# Substitutions in a nanobody against an actinomycete cyclic nucleotide-binding domain protein

The target is a cyclic nucleotide-binding domain-containing protein from Actinomycetes.

Target sequence: MRARDLFGEGTPFAGLAESHLEVLARAAREVSFAEGQRLFEEGAPAVGCWVVRRGCVAVDTVLPGQAPGVVQTLGPGQVVGWSWLVPPYRWHFGAVAVTPTLAVELDTEQLRAWAEHDPSFGYPVAMTLLATLLERLQATRARLLDLYGRPHER

Starting nanobody, numbered sequentially along the chain: QVKLQESGGGLVQPGGSLRLSCASSVPVSRIDFMGWYRQAPGKQRELVAGIYSNGQTDYADSVKGRFTISRDDAKNTVFLQMNSLTTEDTAVYYCNAIIIVGGKLERYWGQGTQVTVSS

Co-folded model of the target and the binder:
């Protein structure tokens, strides 16, 4: 019930079994970020994972000698931070709150420990995050094509 | 340069309804976040309702169940339907858009439209 409130419809986790949602909920706490507050820096150790409840989070990357380049925004229901699942467990991008943001933070040390000990939990969670990453890859590809002047519906 | 134009404000009695519109000079489908803010005299500007690029919406607690934000991609317009209005809703309402332009995050405001709830 409370797990469904945190990870239900509109999140990538909605399709997980109830028992798996309860495990996620035990690793969860609500956190807030002020406008302009950085969630994490590119290249830092990847600790934490967030599901946005309210607000807008920009994903950015370092551009030498320039302000960071914003590659996408993430809003309610979307997951911020997946690099904790894959070696070398360092953030591939940075993330910053663009508006006041309320999120559910997952304890990724705890999640990785459970996933390592129980593949019946670890596999569905990893597949869920992989599907999220694929969606983001497709969205980035579409934005790239639009930047070069191609209509997005070719 | 994104331009936002609000309309639909006015004078209404308590319990009445208004529909605000915000027309955008760029396709609203390209905008990452659009929101309605309001500012009553002597108060800080507050976010009232927002709509995200994925279509999900968010509302201030004071307006939940009474206000509905929506968008119409064909008209390049975002709407705020305001029902069951009270005198506490009296404010200037501003449209706001956040969009990524050339790898930079840009924020734009309209000029505002007055909503007055009074008997």
């Amino acid at each position: 019930m409370r797990a469904r409130d945190l990870f239900g419809e509109g999140t990538p986790f909605a399709g997980l079994a109830e028992s798996h949602l309860e495990v996620l909920a035990r690793a969860a706490r609500e956190v807030s970020f002020a406008e302009g507050q950085r969630l994490f820096e590119e290249g830092a150790p990847a600790v934490g994972c967030w599901v946005v409840r309210r607000g807008c989070v920009a994903v950015d990357t370092v551009l030498p000698g320039q302000a960071p380049g914003v590659v996408q925004t993430l809003g309610p229901g979307q997951v911020v931070g997946w690099s904790w699942l894959v070696p070398p467990y360092r953030w591939h991008f940075g993330a910053v709150a663009v508006t006041p943001t309320l999120a559910v933070e997952l304890d990724t040390e705890q999640l990785r420990a459970w996933a390592e000990h129980d593949p019946s939990f670890g596999y569905p969670v990893a597949m869920t995050l992989l599907a999220t990453l694929l969606e983001r890859l497709q969205a980035t590809r579409a934005r790239l094509l639009d930047l070069y002047g191609r209509p997005h519906e070719r | 340069q994104v331009k936002l134009q609000e309309s639909g404000g006015g004078l209404v009695q308590p319990g009445g309804s208004l529909r605000l519109s915000c027309a955008s000079s760029v396709p609203v489908s390209r905008i990452d976040f659009m929101g309605w803010y309001r500012q009553a005299p002597g108060k800080q500007r507050e976010l009232v309702a927002g709509i995200y690029s994925n279509g999900q919406t968010d509302y201030a607690d004071s307006v939940k169940g009474r206000f509905t934000i929506s968008r119409d991609d064909a008209k390049n317009t975002v709407f705020l339907q305001m029902n069951s209005l009270t005198t506490e809703d009296t404010a200037v309402y501003y449209c706001n858009a956040i969009i990524i332009v050339g790898g930079k995050l840009e924020r734009y405001w309209g000029q505002g439209t007055q909503v007055t709830v009074s008997s």

Every structure and every effect on binding described here is computed, not measured.

## CDR2 and CDR3 at the charged contacts

Against the starting design as the baseline, Q56V+R107K keeps predicted affinity about level. In CDR2, Gln56 rests against the target's Pro76, which the shorter valine only grazes, though the binder's Asp58 now reaches it. In CDR3, lysine retains Arg107's salt bridge to target Glu35 and its hydrogen bond to the backbone of target Val98, and also lies against that valine. The binder's Asp32 loses a hydrogen bond to target Thr73. Gains and losses may cancel, and neither substitution is kept.

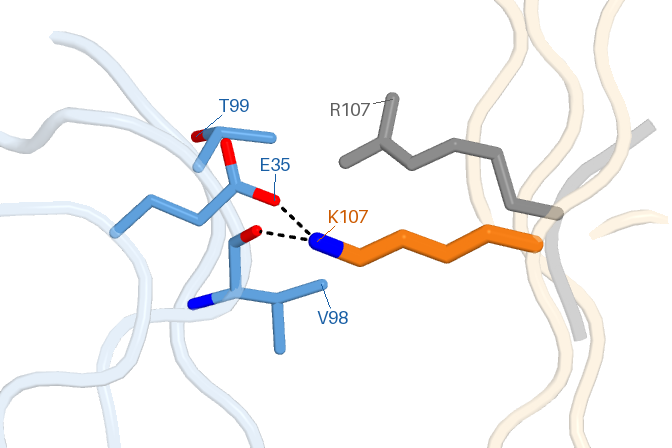
R107K beside target Glu35, Val98 and Thr99, with the old side chain in gray, the new one in orange and the target's residues in blue. These views use one predicted model apiece and draw its polar contacts as dashes; a bond that most other predictions lack is treated as absent in the text.

D58E is expected to leave binding much as it is. Asp58 in CDR2 lies against the target's Arg54 and forms a salt bridge with it. Glutamate, one carbon longer, keeps the charge and the packing but not the bridge, so that particular ion pair seems dispensable. The baseline stays unchanged.

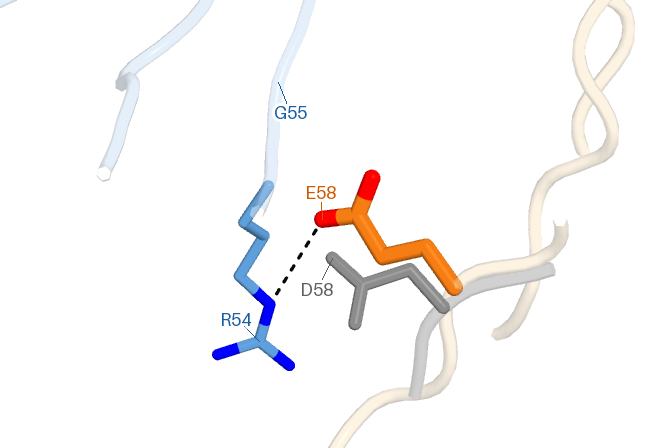
D58E with target Arg54 and Gly55.

In the model, L105F+R107E renders the binder far less sticky toward the target. Leu105 in CDR3 ordinarily sits against target Val70 and Val98, while Arg107 pairs with target Glu35. The mutant cannot be placed reliably on the target. An acid facing Glu35 and a bulky ring between the valines are both plausible causes, but this pair does not separate them. Both are dropped.

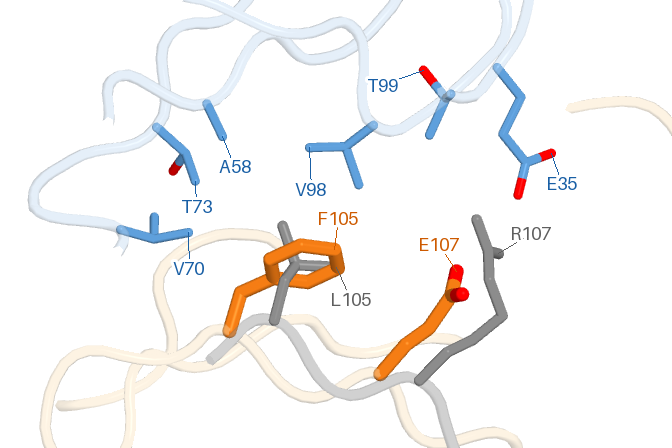
L105F+R107E with target Glu35, Val70, Thr73 and Val98.

## CDR3 along the Val70 strand

The predicted consequence of G103L is strengthened binding. Gly103 makes a backbone-to-backbone hydrogen bond with the target's Val70, and leucine preserves it. No new contact appears to explain the gain. One possibility is that replacing a flexible glycine steadies the loop in its bound shape. This mutant becomes the baseline.

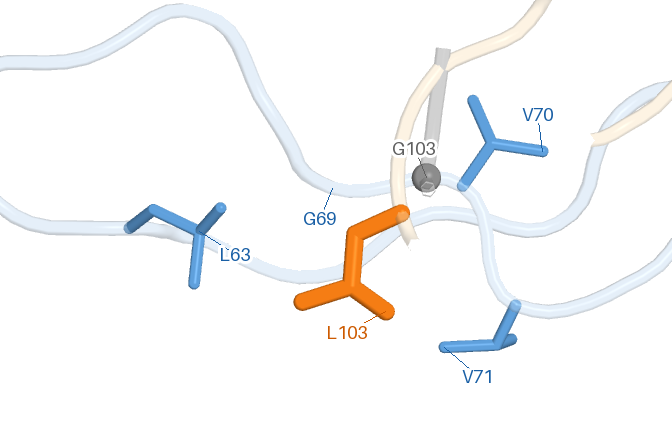
G103L with target Leu63, Gly69, Val70 and Val71.

Relative to the new baseline, L105Y sharply lowers predicted affinity. Leucine gives target Val70 and Val98 a compact, nonpolar partner, whereas the tyrosine mutant has no dependable bound arrangement. Since this substitution stands alone, position 105 is evidently sensitive in its own right, perhaps unable to accommodate a large ring with a polar tip. Leu105 stays.

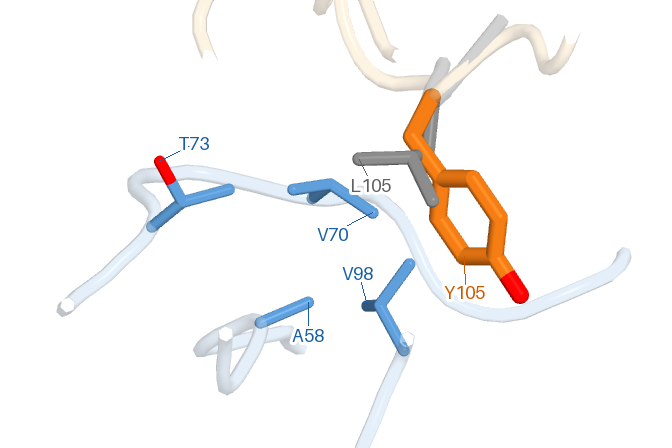
L105Y with target Ala58, Val70, Thr73 and Val98.

## CDR2 near Pro76 and CDR3 near Val70 and Val98

Y52F+I100L is expected to improve binding. Tyr52 in CDR2 hydrogen-bonds to the backbone of target Gly55 and touches Gly55 and Pro76. Phenylalanine gives up that bond but spreads its contact across target Gly55, Cys56, Gly75 and Pro76. In CDR3, Leu100 keeps isoleucine's contacts with target Val70, Gln72 and Arg143 while letting go of Thr73. The binder's Asp32 also stops resting on Thr73, and framework Leu47 now meets target Pro100.

A plain aromatic ring may suit this glycine- and proline-lined surface, where small side chains leave room for a close approach. Neither substitution can take the credit alone, however, and both enter the baseline.

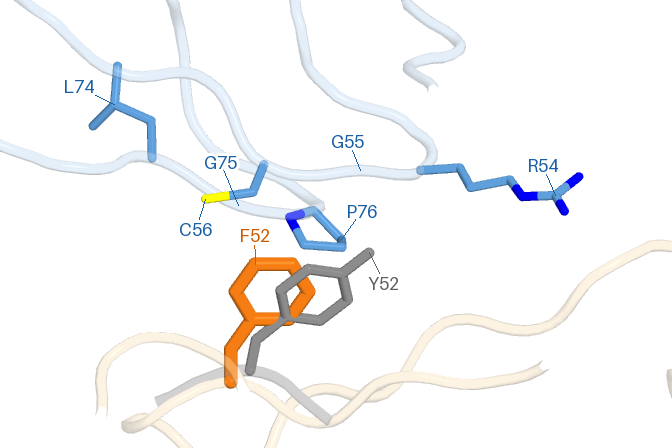
Y52F with target Gly55, Cys56, Gly75 and Pro76.

As modelled, R107P makes the binder much less sticky. Proline has neither the reach nor the charge to replace arginine's bonds to target Glu35 and Val98, and it makes no lasting contact. The binder also loses the contacts of Phe33 with target Thr99, Tyr37 with Glu35, and Leu47 with Pro100. A new salt bridge from binder Asp32 to target Arg143 and a contact from binder Leu105 to target Thr73 do not compensate. Arg107 appears to help hold this whole side of the interface in place, and it is retained.

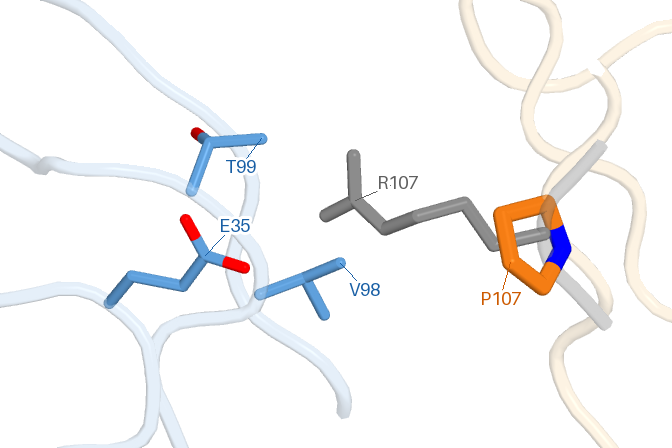
R107P with target Glu35, Val98 and Thr99.

The computed consequence of L105P is greatly weakened binding. Leucine's contacts with target Val70 and Val98 give way to a complex too uncertain to interpret. Proline is nonpolar, but it is short, restricts the backbone and lacks an amide hydrogen, so hydrophobicity alone is probably not enough here. The substitution is discarded.

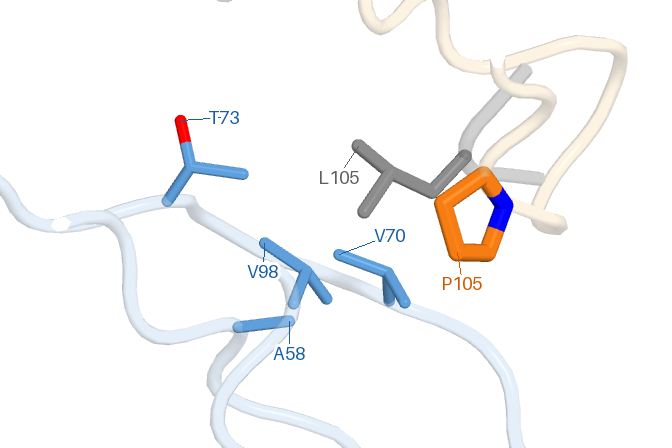
L105P with target Ala58, Val70, Thr73 and Val98.

## CDR1 near Arg150

Compared with the baseline, R30N holds predicted affinity roughly steady. Arg30 in CDR1 lies near the target's Arg150, a pairing of like charges. Neutral asparagine removes that pairing and makes no persistent contact of its own. Any repulsion is probably mild, as it often is between flexible side chains exposed to water. The baseline keeps Arg30.

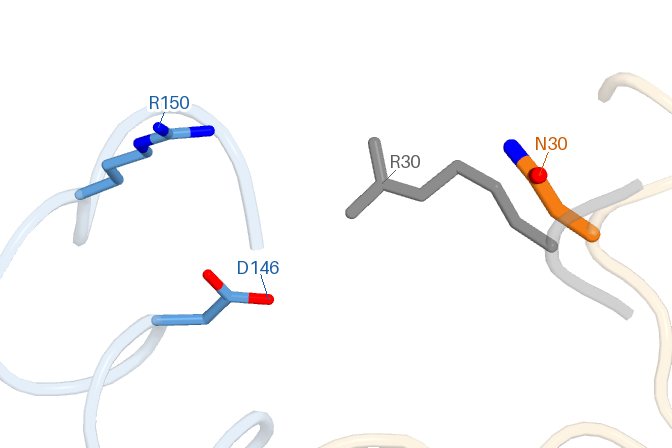
R30N with target Asp146 and Arg150.

## The valine pair and Arg54

L105N is expected to weaken binding severely. Asparagine is close to leucine in size but polar. It hydrogen-bonds to target Thr73 in place of leucine's contacts with Val70 and Val98, and the binder's Phe52 loses touch with target Gly75. The hydrogen bond seems a poor exchange for covering the valines. Taken with the tyrosine and proline mutants, this suggests that the site needs both leucine's shape and its nonpolar character, and leucine remains.

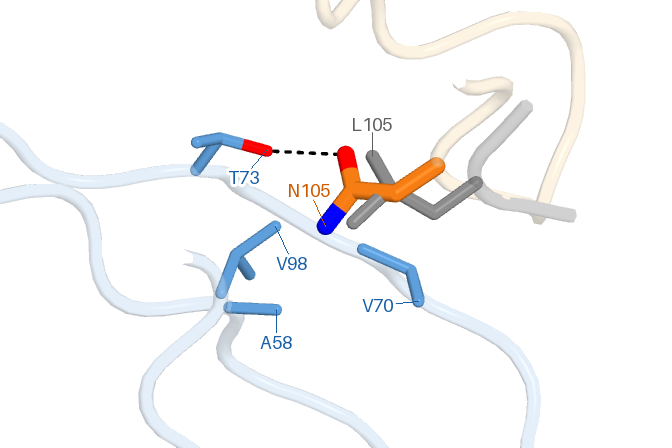
L105N with target Ala58, Val70, Thr73 and Val98.

In the prediction, D58K leaves the binder far less sticky. Baseline Asp58 lies against target Arg54, forms a salt bridge with it and hydrogen-bonds to the backbone of target Gly55. With lysine, no trustworthy binding geometry emerges. The reversal puts a positive charge by Arg54, where the binder's Lys64 already sits close. Because glutamate is tolerated without the bridge, the likelier problem is the sign of the charge. Lysine is not adopted.

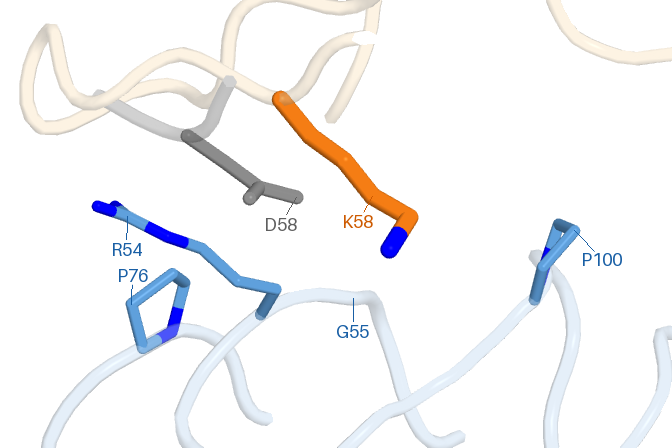
D58K with target Arg54, Gly55, Pro76 and Pro100.

The predicted consequence of D58E+L105Y is much weaker binding. The model cannot settle on a placement, so nothing can be said about what replaces Asp58's contacts with target Arg54 and Gly55, or Leu105's with the two target valines. L105Y by itself has a similarly large effect and could account for this one, which leaves little to learn about glutamate. The pair is set aside.

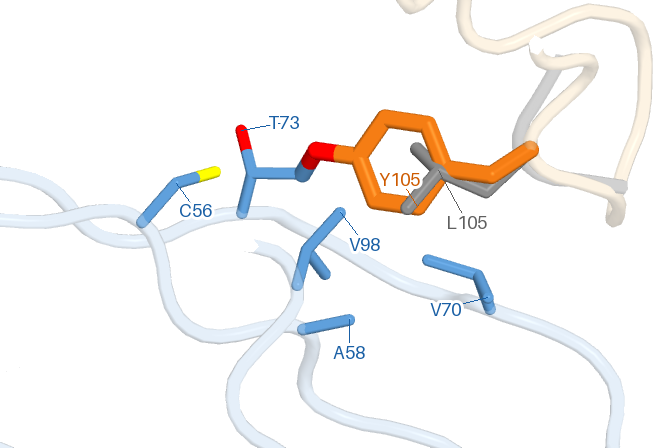
L105Y with target Cys56, Ala58, Val70, Thr73 and Val98.

On the present baseline, D58E alone raises predicted affinity. Glutamate keeps aspartate's packing against target Arg54 and the hydrogen bond to the backbone of target Gly55, while again giving up the salt bridge. These contacts do not explain the gain. The same substitution is neutral in the starting design, so its value seems to depend on the background, which now includes Phe52, Leu100 and Leu103. Glu58 joins the baseline.

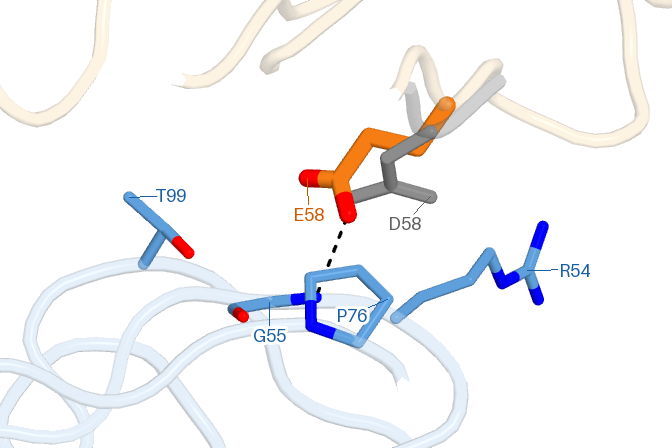
D58E with target Arg54, Gly55, Pro76 and Thr99.

## The CDR3 tip and CDR1

K104R is expected to leave binding essentially as is. Neither lysine nor arginine at this CDR3 position holds a contact with the target, although the neighboring Leu103 picks up one with target Leu63. Swapping one positive side chain for another probably matters little when it has no partner. Lys104 stays.

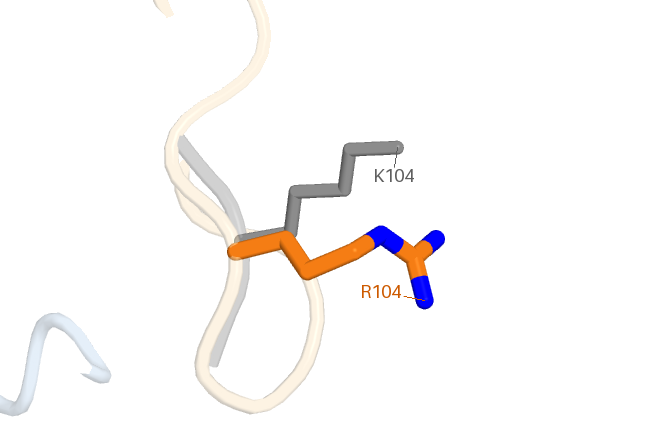
K104R, with no target residue close enough to be drawn.

In the model, F33Y+G102R renders the binder less sticky. Phe33 in CDR1 rests against target Thr99, a contact that tyrosine does not sustain. Gly102 in CDR3 hydrogen-bonds through its backbone to target Arg143, while arginine instead leans on target Leu147. The binder's Leu105 gains a contact with target Thr73, but framework Tyr37 and Leu47 lose theirs with target Glu35 and Pro100. Either the added hydroxyl or the large positive side chain near Arg143 could be shifting the binder. Neither is carried forward.

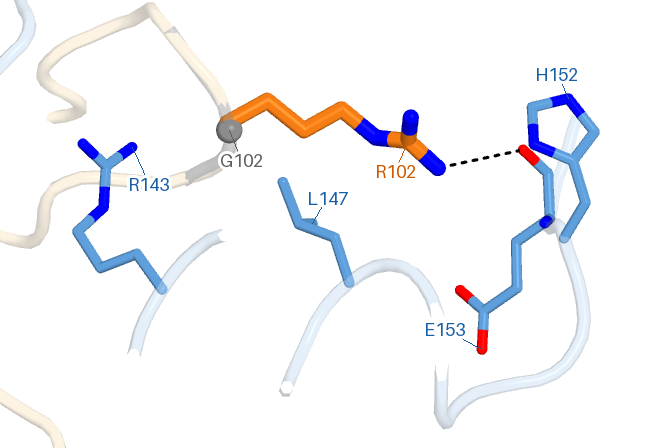
G102R with target Arg143, Leu147, His152 and Glu153.

## CDR3 from Glu35 to Arg143

The computed consequence of R107K is weakened binding. Lysine keeps the salt bridge to target Glu35 and the hydrogen bond to the backbone of target Val98, and even adds packing against that valine, so the contacts do not account for the loss. Arginine's broad guanidinium group may serve both partners with better geometry. That preference could depend on context, since lysine shows no net cost alongside Q56V in the starting design. Arg107 is kept.

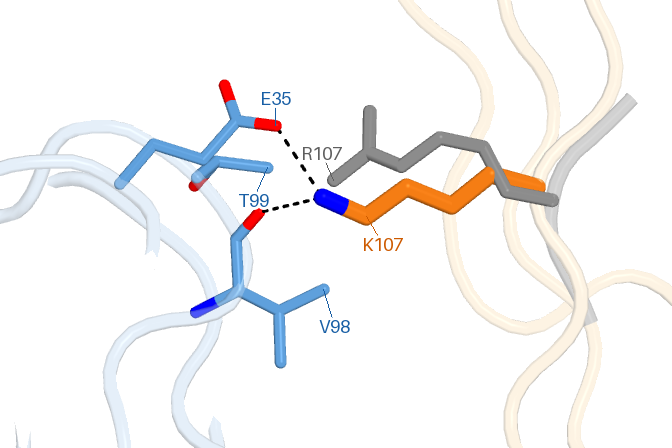
R107K with target Glu35, Val98 and Thr99.

Set against the baseline, L100N+L105P steeply lowers predicted affinity. Leu100 ordinarily touches target Val70, Gln72 and Arg143, and Leu105 covers target Val70 and Val98. With both leucines replaced, the mutant finds no convincing position on the target. L105P is already very damaging alone, so the cost of asparagine at position 100 remains unknown. Both leucines are retained.

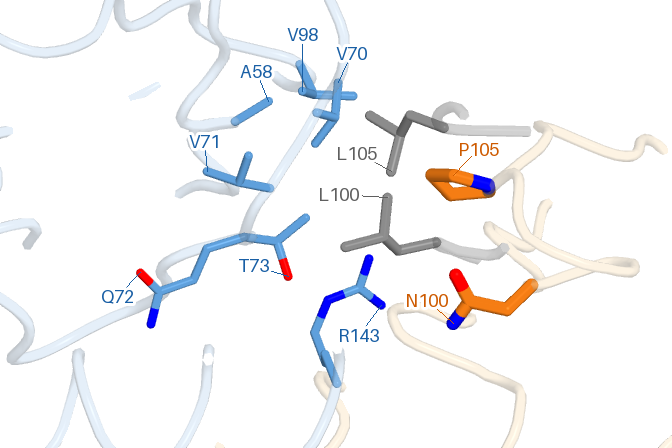
L100N+L105P laid onto the earlier design's pose, with target Val70, Gln72, Thr73, Val98 and Arg143.

## The complex and the target's preferences

The best design overall carries Y52F+D58E+I100L+G103L. It is predicted to bind far better than the starting nanobody, and its interface is modelled with confidence.

Final sequence: QVKLQESGGGLVQPGGSLRLSCASSVPVSRIDFMGWYRQAPGKQRELVAGIFSNGQTEYADSVKGRFTISRDDAKNTVFLQMNSLTTEDTAVYYCNAIILVGLKLERYWGQGTQVTVSS

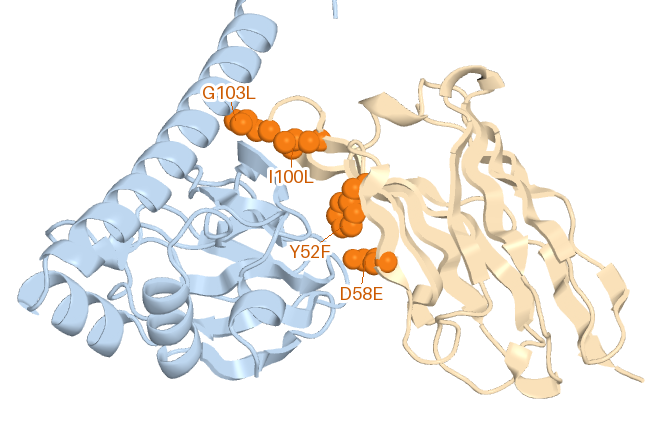
The whole final complex, with the target in pale blue, the binder in pale orange and the side chains that differ from the start as orange spheres.

The predictions favor a CDR3 that covers the target's Val70 and Val98 with aliphatic side chains, supplied by binder Ile98, Leu100 and Leu105. Position 105 is especially demanding, with leucine strongly preferred to tyrosine, proline or asparagine. Leucine is favored over glycine at 103, where it keeps the backbone bond to target Val70 and, in the final model, touches Gly69. Position 107 calls for a long, positive side chain, preferably arginine, to reach target Glu35 and the backbone of Val98.

In CDR2, the predictions favor an acid at 58 beside target Arg54, with glutamate preferred in the later background. Phenylalanine at 52 covers the target surface from Gly55 to Pro76, though its benefit is seen only together with Leu100. Supporting contacts run from binder Phe33, Tyr37, Leu47, Asp61 and Gly102 to target Thr99, Glu35, Pro100, Arg54 and Arg143, respectively. Binder positions 30 and 104 tolerate the substitutions tried.

The changes to avoid, according to the predictions, are a positive charge at 58, proline at 107, the combination F33Y+G102R, and any aromatic, polar or backbone-constraining replacement for Leu105.